User: The target is the ATP synthase epsilon chain from Bacteroidales, possibly just one domain: MLQLVIVSPSGVVSRTAVEKVSFPGEMGAFTVLQGHAPLVSGLVRGEIVYAADGREERVGIVGGFVKVCRDEVEACVEIDAAKN

The starting design is a 67-residue minibinder: SERDEARRFARRLQRRASRFGIELRLLAVEYDPEEGVWYLLYRSAADGEIYVGQFPPLDAAEAAAPQ

In silico complex, binder last:
């Protein structure tokens, strides 16, 4: 499982173990799977999408930044209040 | 040059991370002819680990794959 943490300036938005997570990248959505090499990428307006407890979760963001290392995924984001 | 474009992109990504409190130091900008991308290598101040960005940015076809 990946350990996904989504944080905003106002605090932790989500802390969840997931099999995969999708992010809105500059050239389209991309998905992070287990075992990925260390990665950093910028995020644009869109949705972070992951499954938790058999339900699909979507987090609307204005933009952000993600870093991945050793199955830990930290997304630092600005939340899109209109979409949440 | 394309290397100059990749380096400028690397600094922009570094600045974006810094806006979110993540301090990265750019170590290298290296071209991978097999993948057709520039790898942007950073060291994180917080954990001392090496992180890799890329230029052009990731897309769905380049979704993160296992090592």
């Amino acid at each position: 499982m990946l350990q996904l943490v989504i944080v905003s300036p106002s605090g932790v938005v989500s802390r969840t173990a997931v099999e995969k997570v999708s992010f809105p990248g500059e050239m389209g959505a991309f998905t992070v799977l287990q075992g990925h090499a260390p990665l950093v990428s910028g995020l644009v307006r869109g949705e972070i999408v992951y499954a938790a407890d058999g339900r699909e979760e979507r987090v609307g963001i204005v933009g952000g930044f993600v870093k991945v290392c050793r199955d830990e995924v930290e997304a630092c984001v600005e939340i899109d209040a209109a979409k949440n | 040059s394309e290397r100059d474009e990749a380096r400028r992109f690397a600094r922009r990504l570094q600045r974006r991370a810094s806006r979110f409190g993540i301090e990265l130091r750019l170590l290298a900008v290296e071209y991978d002819p097999e993948e057709g991308v520039w790898y942007l290598l950073y060291r994180s101040a917080a954990d001392g680990e090496i992180y890799v960005g890329q230029f052009p940015p990731l897309d769905a076809a380049e979704a993160a794959a296992p090592q």

Where do they meet?

Advisor: The site lies mostly on the target's strands. Binder L13, A17, I22 and L24 surround target F65, with binder F20 alongside. The binder's third strand makes backbone hydrogen bonds through V52 to target P38 and V40, and lays Y51 across the neighboring surface. Salt bridges join binder R12 and R16 to target E26, and binder E49 to target R70. All structures and binding changes here are computed by a model, not measured.

User: What does A17R/L24E/Y51H/A65V do to the binder?

Advisor: Computed binding goes down sharply. In the starting design, A17 and L24 contact target F65, Y51 covers a broad patch, and A65 is peripheral. The variant cannot be placed reliably. Charges beside an aromatic ring could be costly, as could shrinking the tyrosine, but these effects cannot be separated. The starting design remains the parent sequence.

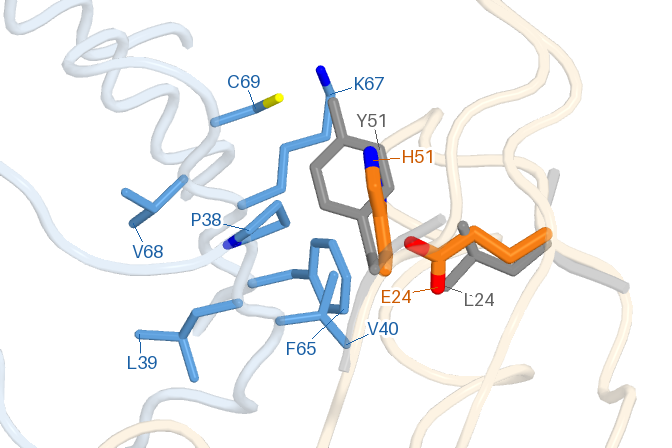
Y51H and L24E are overlaid on the earlier pose, old side chains gray and new ones orange, with target P38, V40, F65 and K67 among the blue residues. Dashes in these pictures mark polar contacts in a single prediction; a bond that most other predictions lack is treated as absent in the text.

User: And A17M alone?

Advisor: It is predicted to be very harmful. The first helix's alanine rests against target F65, and with methionine no dependable pose emerges. The longer side chain may not fit with this parent's neighboring residues and pose, and it is dropped.

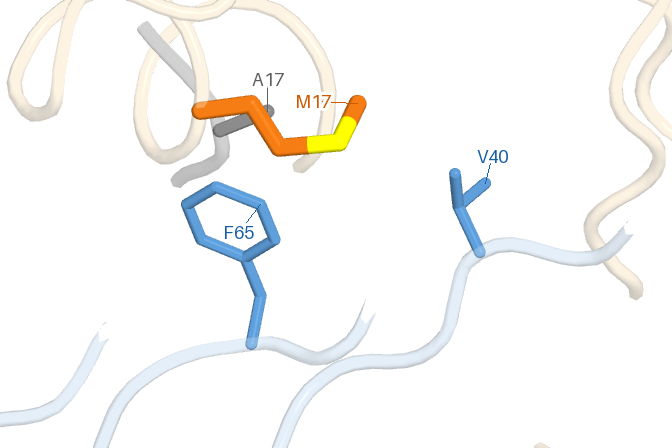
A17M is shown beside target V40 and F65.

User: How about F20R?

Advisor: Predicted binding is much weaker. Binder F20 lies against target G64, C76 and V77, whereas the arginine variant's placement is uncertain. This largely nonpolar patch probably suits a ring better than a charge, so phenylalanine stays.

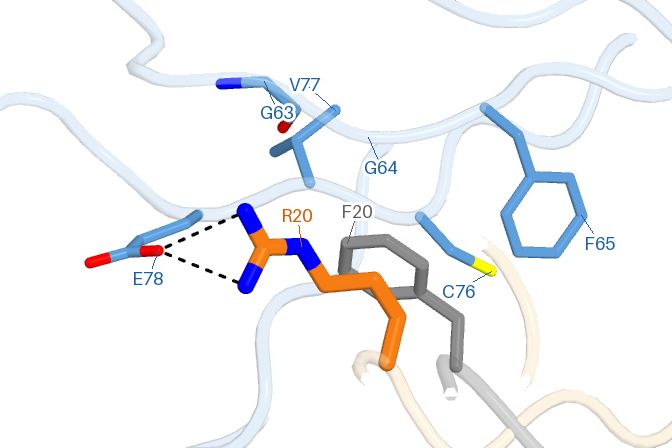
F20R appears with target G64, F65, C76 and V77.

User: What happens with F9H?

Advisor: Computed binding goes up, and F9H enters the parent sequence. Either residue, on the first helix, only grazes target E26, while binder I22 loses contact with target K67 and C76. A polar ring may be a better neighbor for glutamate, but the contacts do not explain the gain.

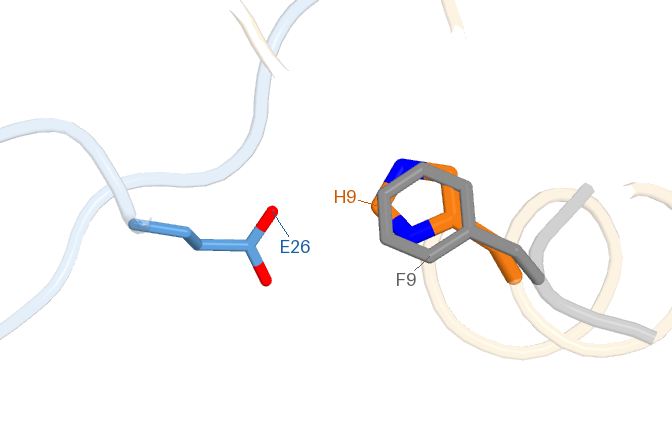
F9H is shown near target E26.

User: What about Y51R?

Advisor: Predicted binding is far weaker, so tyrosine is retained. Binder Y51 spans target P38, V40, K67 and C69; with arginine, the model finds no convincing arrangement. Losing the broad ring and bringing positive charge near the target's lysine are plausible causes.

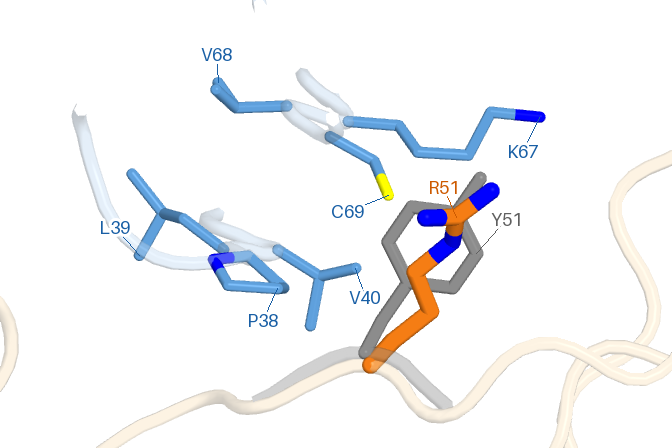
Y51R is drawn with target P38, V40, K67 and C69.

User: How does L13V/R16Q/L58G/A64H fare?

Advisor: The combination is predicted to be very harmful. In the parent, L13 contacts target V40, R16 forms a salt bridge with target E26, and L58 meets target F30 and L39. Binder A64, in the second helix, makes backbone hydrogen bonds to target T31 and L33. The variant has no trustworthy pose. Shortening the leucines may remove useful packing, but no single substitution can be blamed, and none is kept.

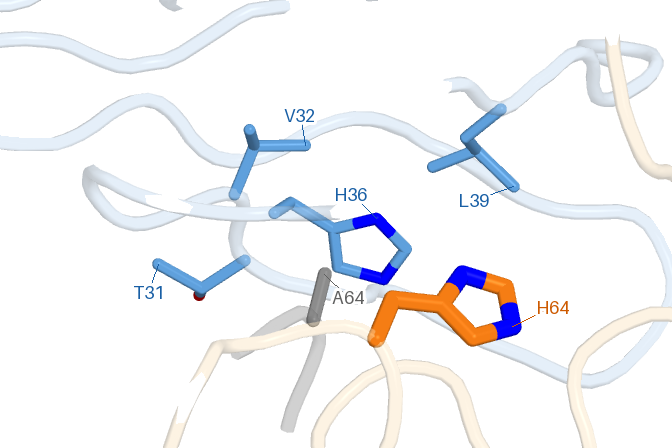
A64H is overlaid on the earlier pose beside target T31, V32, H36 and L39.

User: And P57F?

Advisor: Computed binding drops steeply. The loop proline sits against target E26 and M27, but phenylalanine finds no lasting contact. The pose shifts, separating binder L58, D59 and A64 from target F30, M27 and V32, respectively. Proline's rigidity may help position this stretch, and it stays.

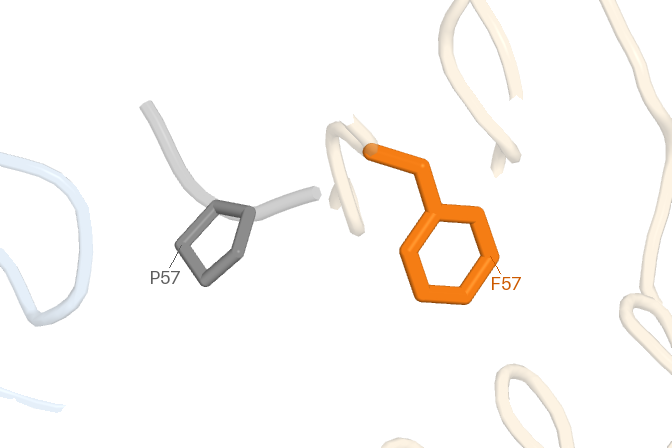
P57F is shown with the old binder laid onto the new pose and no target residue close enough to draw.

User: What does L58Y do?

Advisor: It makes predicted binding much weaker and is discarded. The second helix's leucine touches target F30 and L39; tyrosine touches L39 and S41 instead. Binder I22 regains target K67, but binder A64 loses target V32. The larger ring may seat this helix less well.

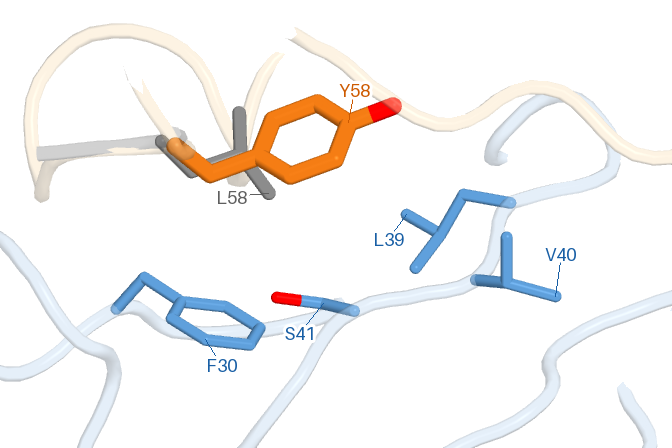
L58Y appears with target F30, L39, V40 and S41.

User: What about I22V?

Advisor: This is predicted to be helpful, and it joins F9H in the parent sequence. The shorter loop residue still contacts target F65. Elsewhere, binder A63 gains target F30, while binder Y51 and A64 lose target P38 and V32, respectively. Trimming the side chain may let the binder settle differently, though the contacts offer no clear cause.

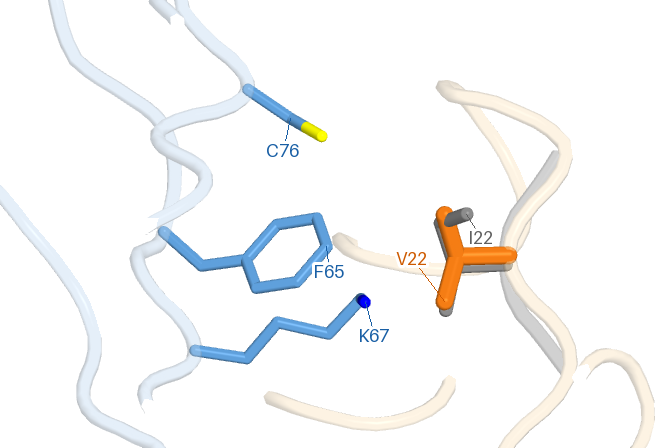
I22V is shown with target F65, K67 and C76.

User: And R16L/A17M/V52Q/P56V?

Advisor: Predicted binding is stronger, and all four substitutions are carried forward. Binder L16 gives up arginine's hydrogen bonds to the target backbone at L43 and G64, and lies against target G64 and F65. Binder M17 reaches target V40 as well as F65. Binder Q52 keeps the backbone pairing with target V40 and restores that with P38, while binder V56 meets target M27, where proline has no consistent partner.

The pose also shifts. Among other changes, binder H9 hydrogen-bonds to target E26, and binder L13 leaves target V40 and F65. Since A17M alone is predicted to be very harmful in the starting design, its new surroundings may be what accommodates it. The credit belongs to the set.

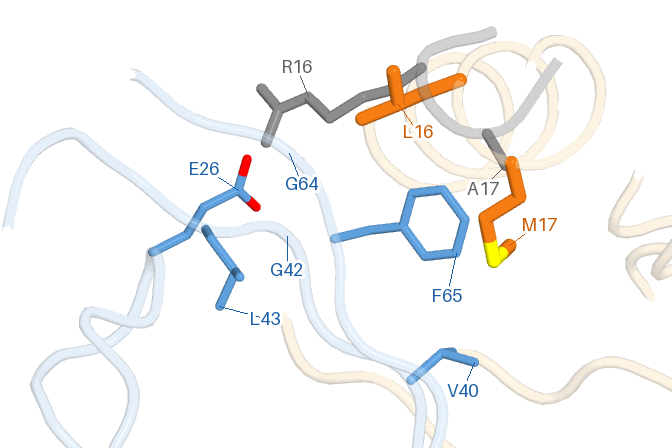
R16L and A17M are drawn with target E26, V40, L43, G64 and F65.

User: What does L24H do in that parent?

Advisor: Computed binding goes down, so leucine stays. This loop residue only brushes target V40, whereas histidine contacts target K67, and binder E49 loses target C69. The polar ring may disturb that edge of the interface more than its new contact repays.

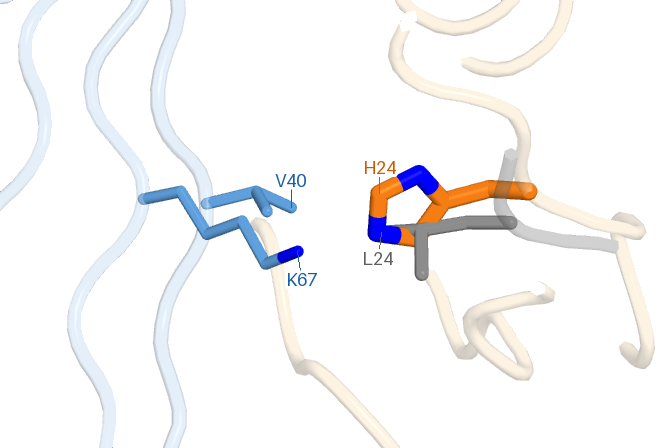
L24H appears beside target V40 and K67.

User: How about M17V/F20Y/Y42M/E49Q?

Advisor: Predicted binding is weaker, and the parent is unchanged. Binder V17 keeps target F65 but loses V40, which binder M42 now only skims. Binder Q49 lacks the salt bridge to target R70, while binder Y20 keeps phenylalanine's partners. Although binder L13 and L24 gain target V40, that may not offset the lost reach and charge pairing. The individual costs are unresolved.

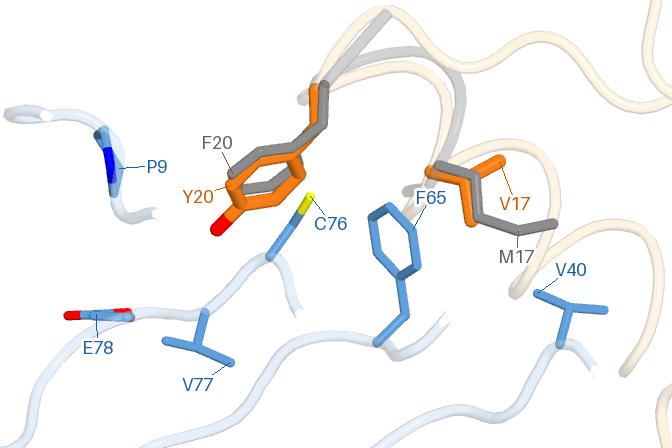
F20Y and M17V are shown with target P9, V40, F65 and C76.

User: And L16Y?

Advisor: It is predicted to be harmful, so leucine remains. Both side chains contact target G64 and F65, leaving the decline unexplained. Perhaps the rigid ring fits less comfortably against this part of the strand.

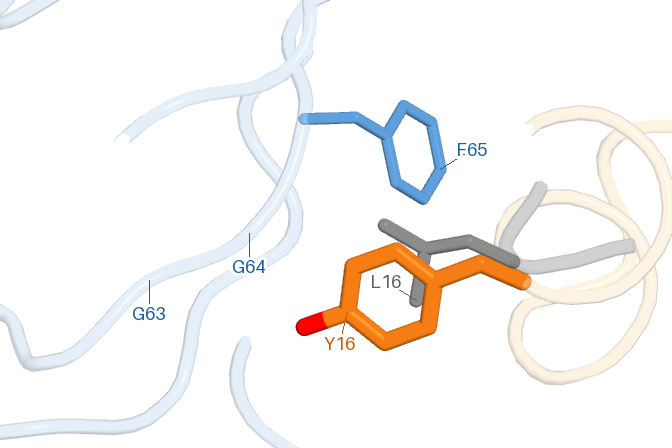
L16Y is drawn beside target G63, G64 and F65.

User: What happens with L16A/M17A/F20Y/Q52E?

Advisor: Computed binding falls a long way, and the set is dropped. Binder A16 loses target G64 and scarcely reaches F65, and binder A17 loses target V40. Binder Y20 adds a hydrogen bond to the backbone of target V77, and binder E52 preserves the strand pairing. Stripping nonpolar bulk from the helix plausibly outweighs the new bond, though this variant does not isolate that effect.

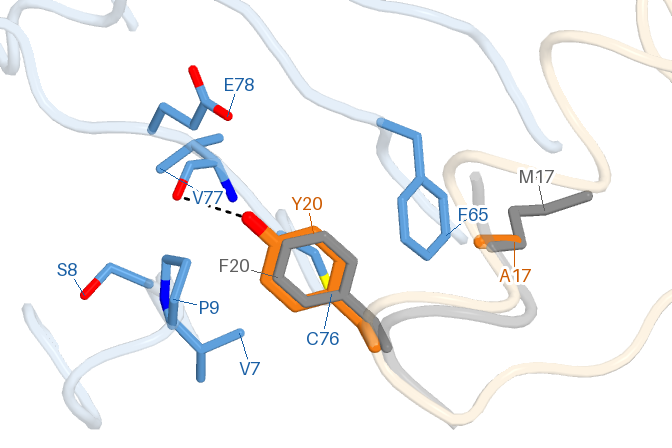
F20Y and M17A appear with target P9, F65, C76 and V77.

User: What about M17A/V22I/Q52L/Q54E?

Advisor: Together they weaken predicted binding, so none is adopted. Binder A17 again loses target V40, and binder H9 loses its hydrogen bond to target E26. Binder I22 and L52 preserve the contacts at their positions, while binder E54 leans more closely on target M27. Shortening methionine is a recurring suspect, but always in company with other substitutions.

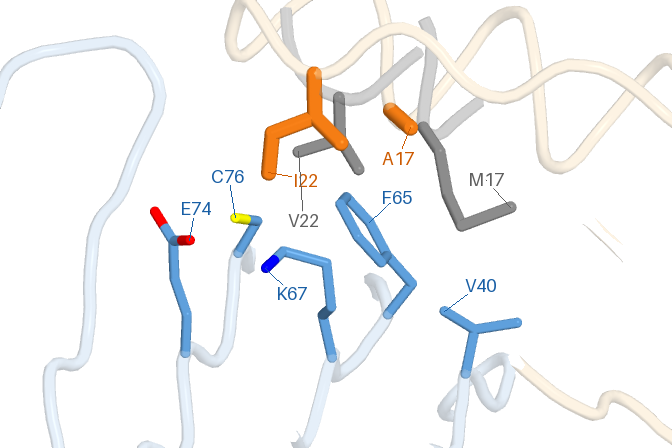
V22I and M17A are shown with target V40, F65, K67 and C76.

User: And G53S?

Advisor: Computed binding is about the same, and the parent keeps glycine. This third-strand position goes from grazing target V40 to resting against it and hydrogen-bonding to its backbone, and binder L24 also gains that valine. The new bond may merely repay the cost of removing water from serine.

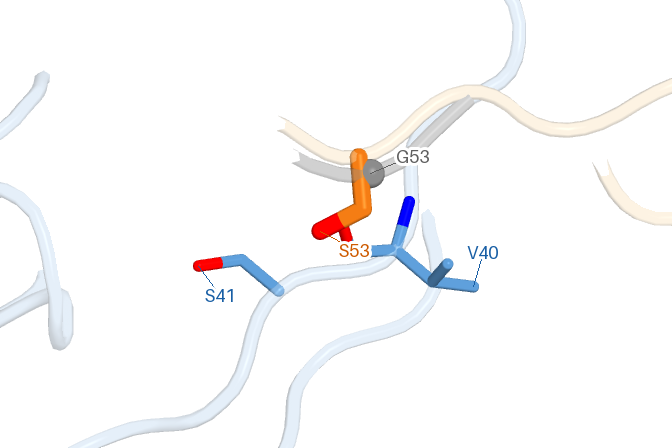
G53S is drawn with target V40 and S41.

User: Which design comes out best overall?

Advisor: The one carrying F9H/R16L/A17M/I22V/V52Q/P56V, with a confidently modelled interface and much stronger predicted binding than the start: SERDEARRHARRLQRLMSRFGVELRLLAVEYDPEEGVWYLLYRSAADGEIYQGQFVPLDAAEAAAPQ

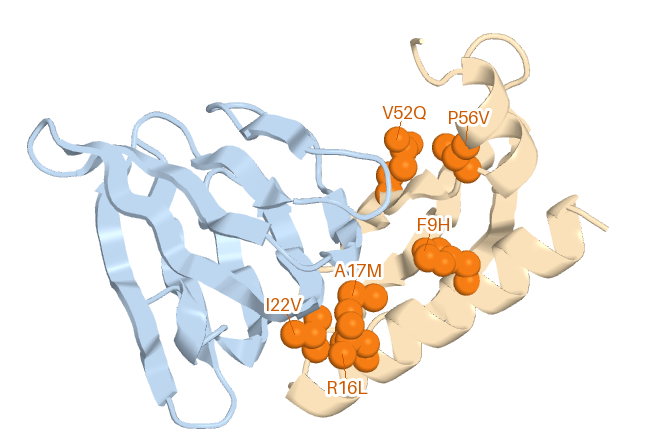
The whole final complex shows the target in pale blue and the binder in pale orange, with side chains that differ from the start as orange spheres.

User: What does this target want from a binder?

Advisor: The predictions favor nonpolar coverage of target V40, F65 and their surroundings: leucine at binder position 16, phenylalanine at 20, valine at 22 and tyrosines at 42 and 51. Methionine at 17 is favored only alongside its accompanying substitutions. Binder position 52 pairs with target P38 and V40 through its backbone, a contact that survives several side chains. At the edges, the favored design places H9 by target E26, E49 by target R70 and V56 against target M27.

The predictions argue against arginine at binder positions 20 and 51, tyrosine at 16 and 58, histidine at 24 and phenylalanine in place of P57. They also suggest preserving the nonpolar fit ahead of adding hydrogen bonds, which need not raise computed binding.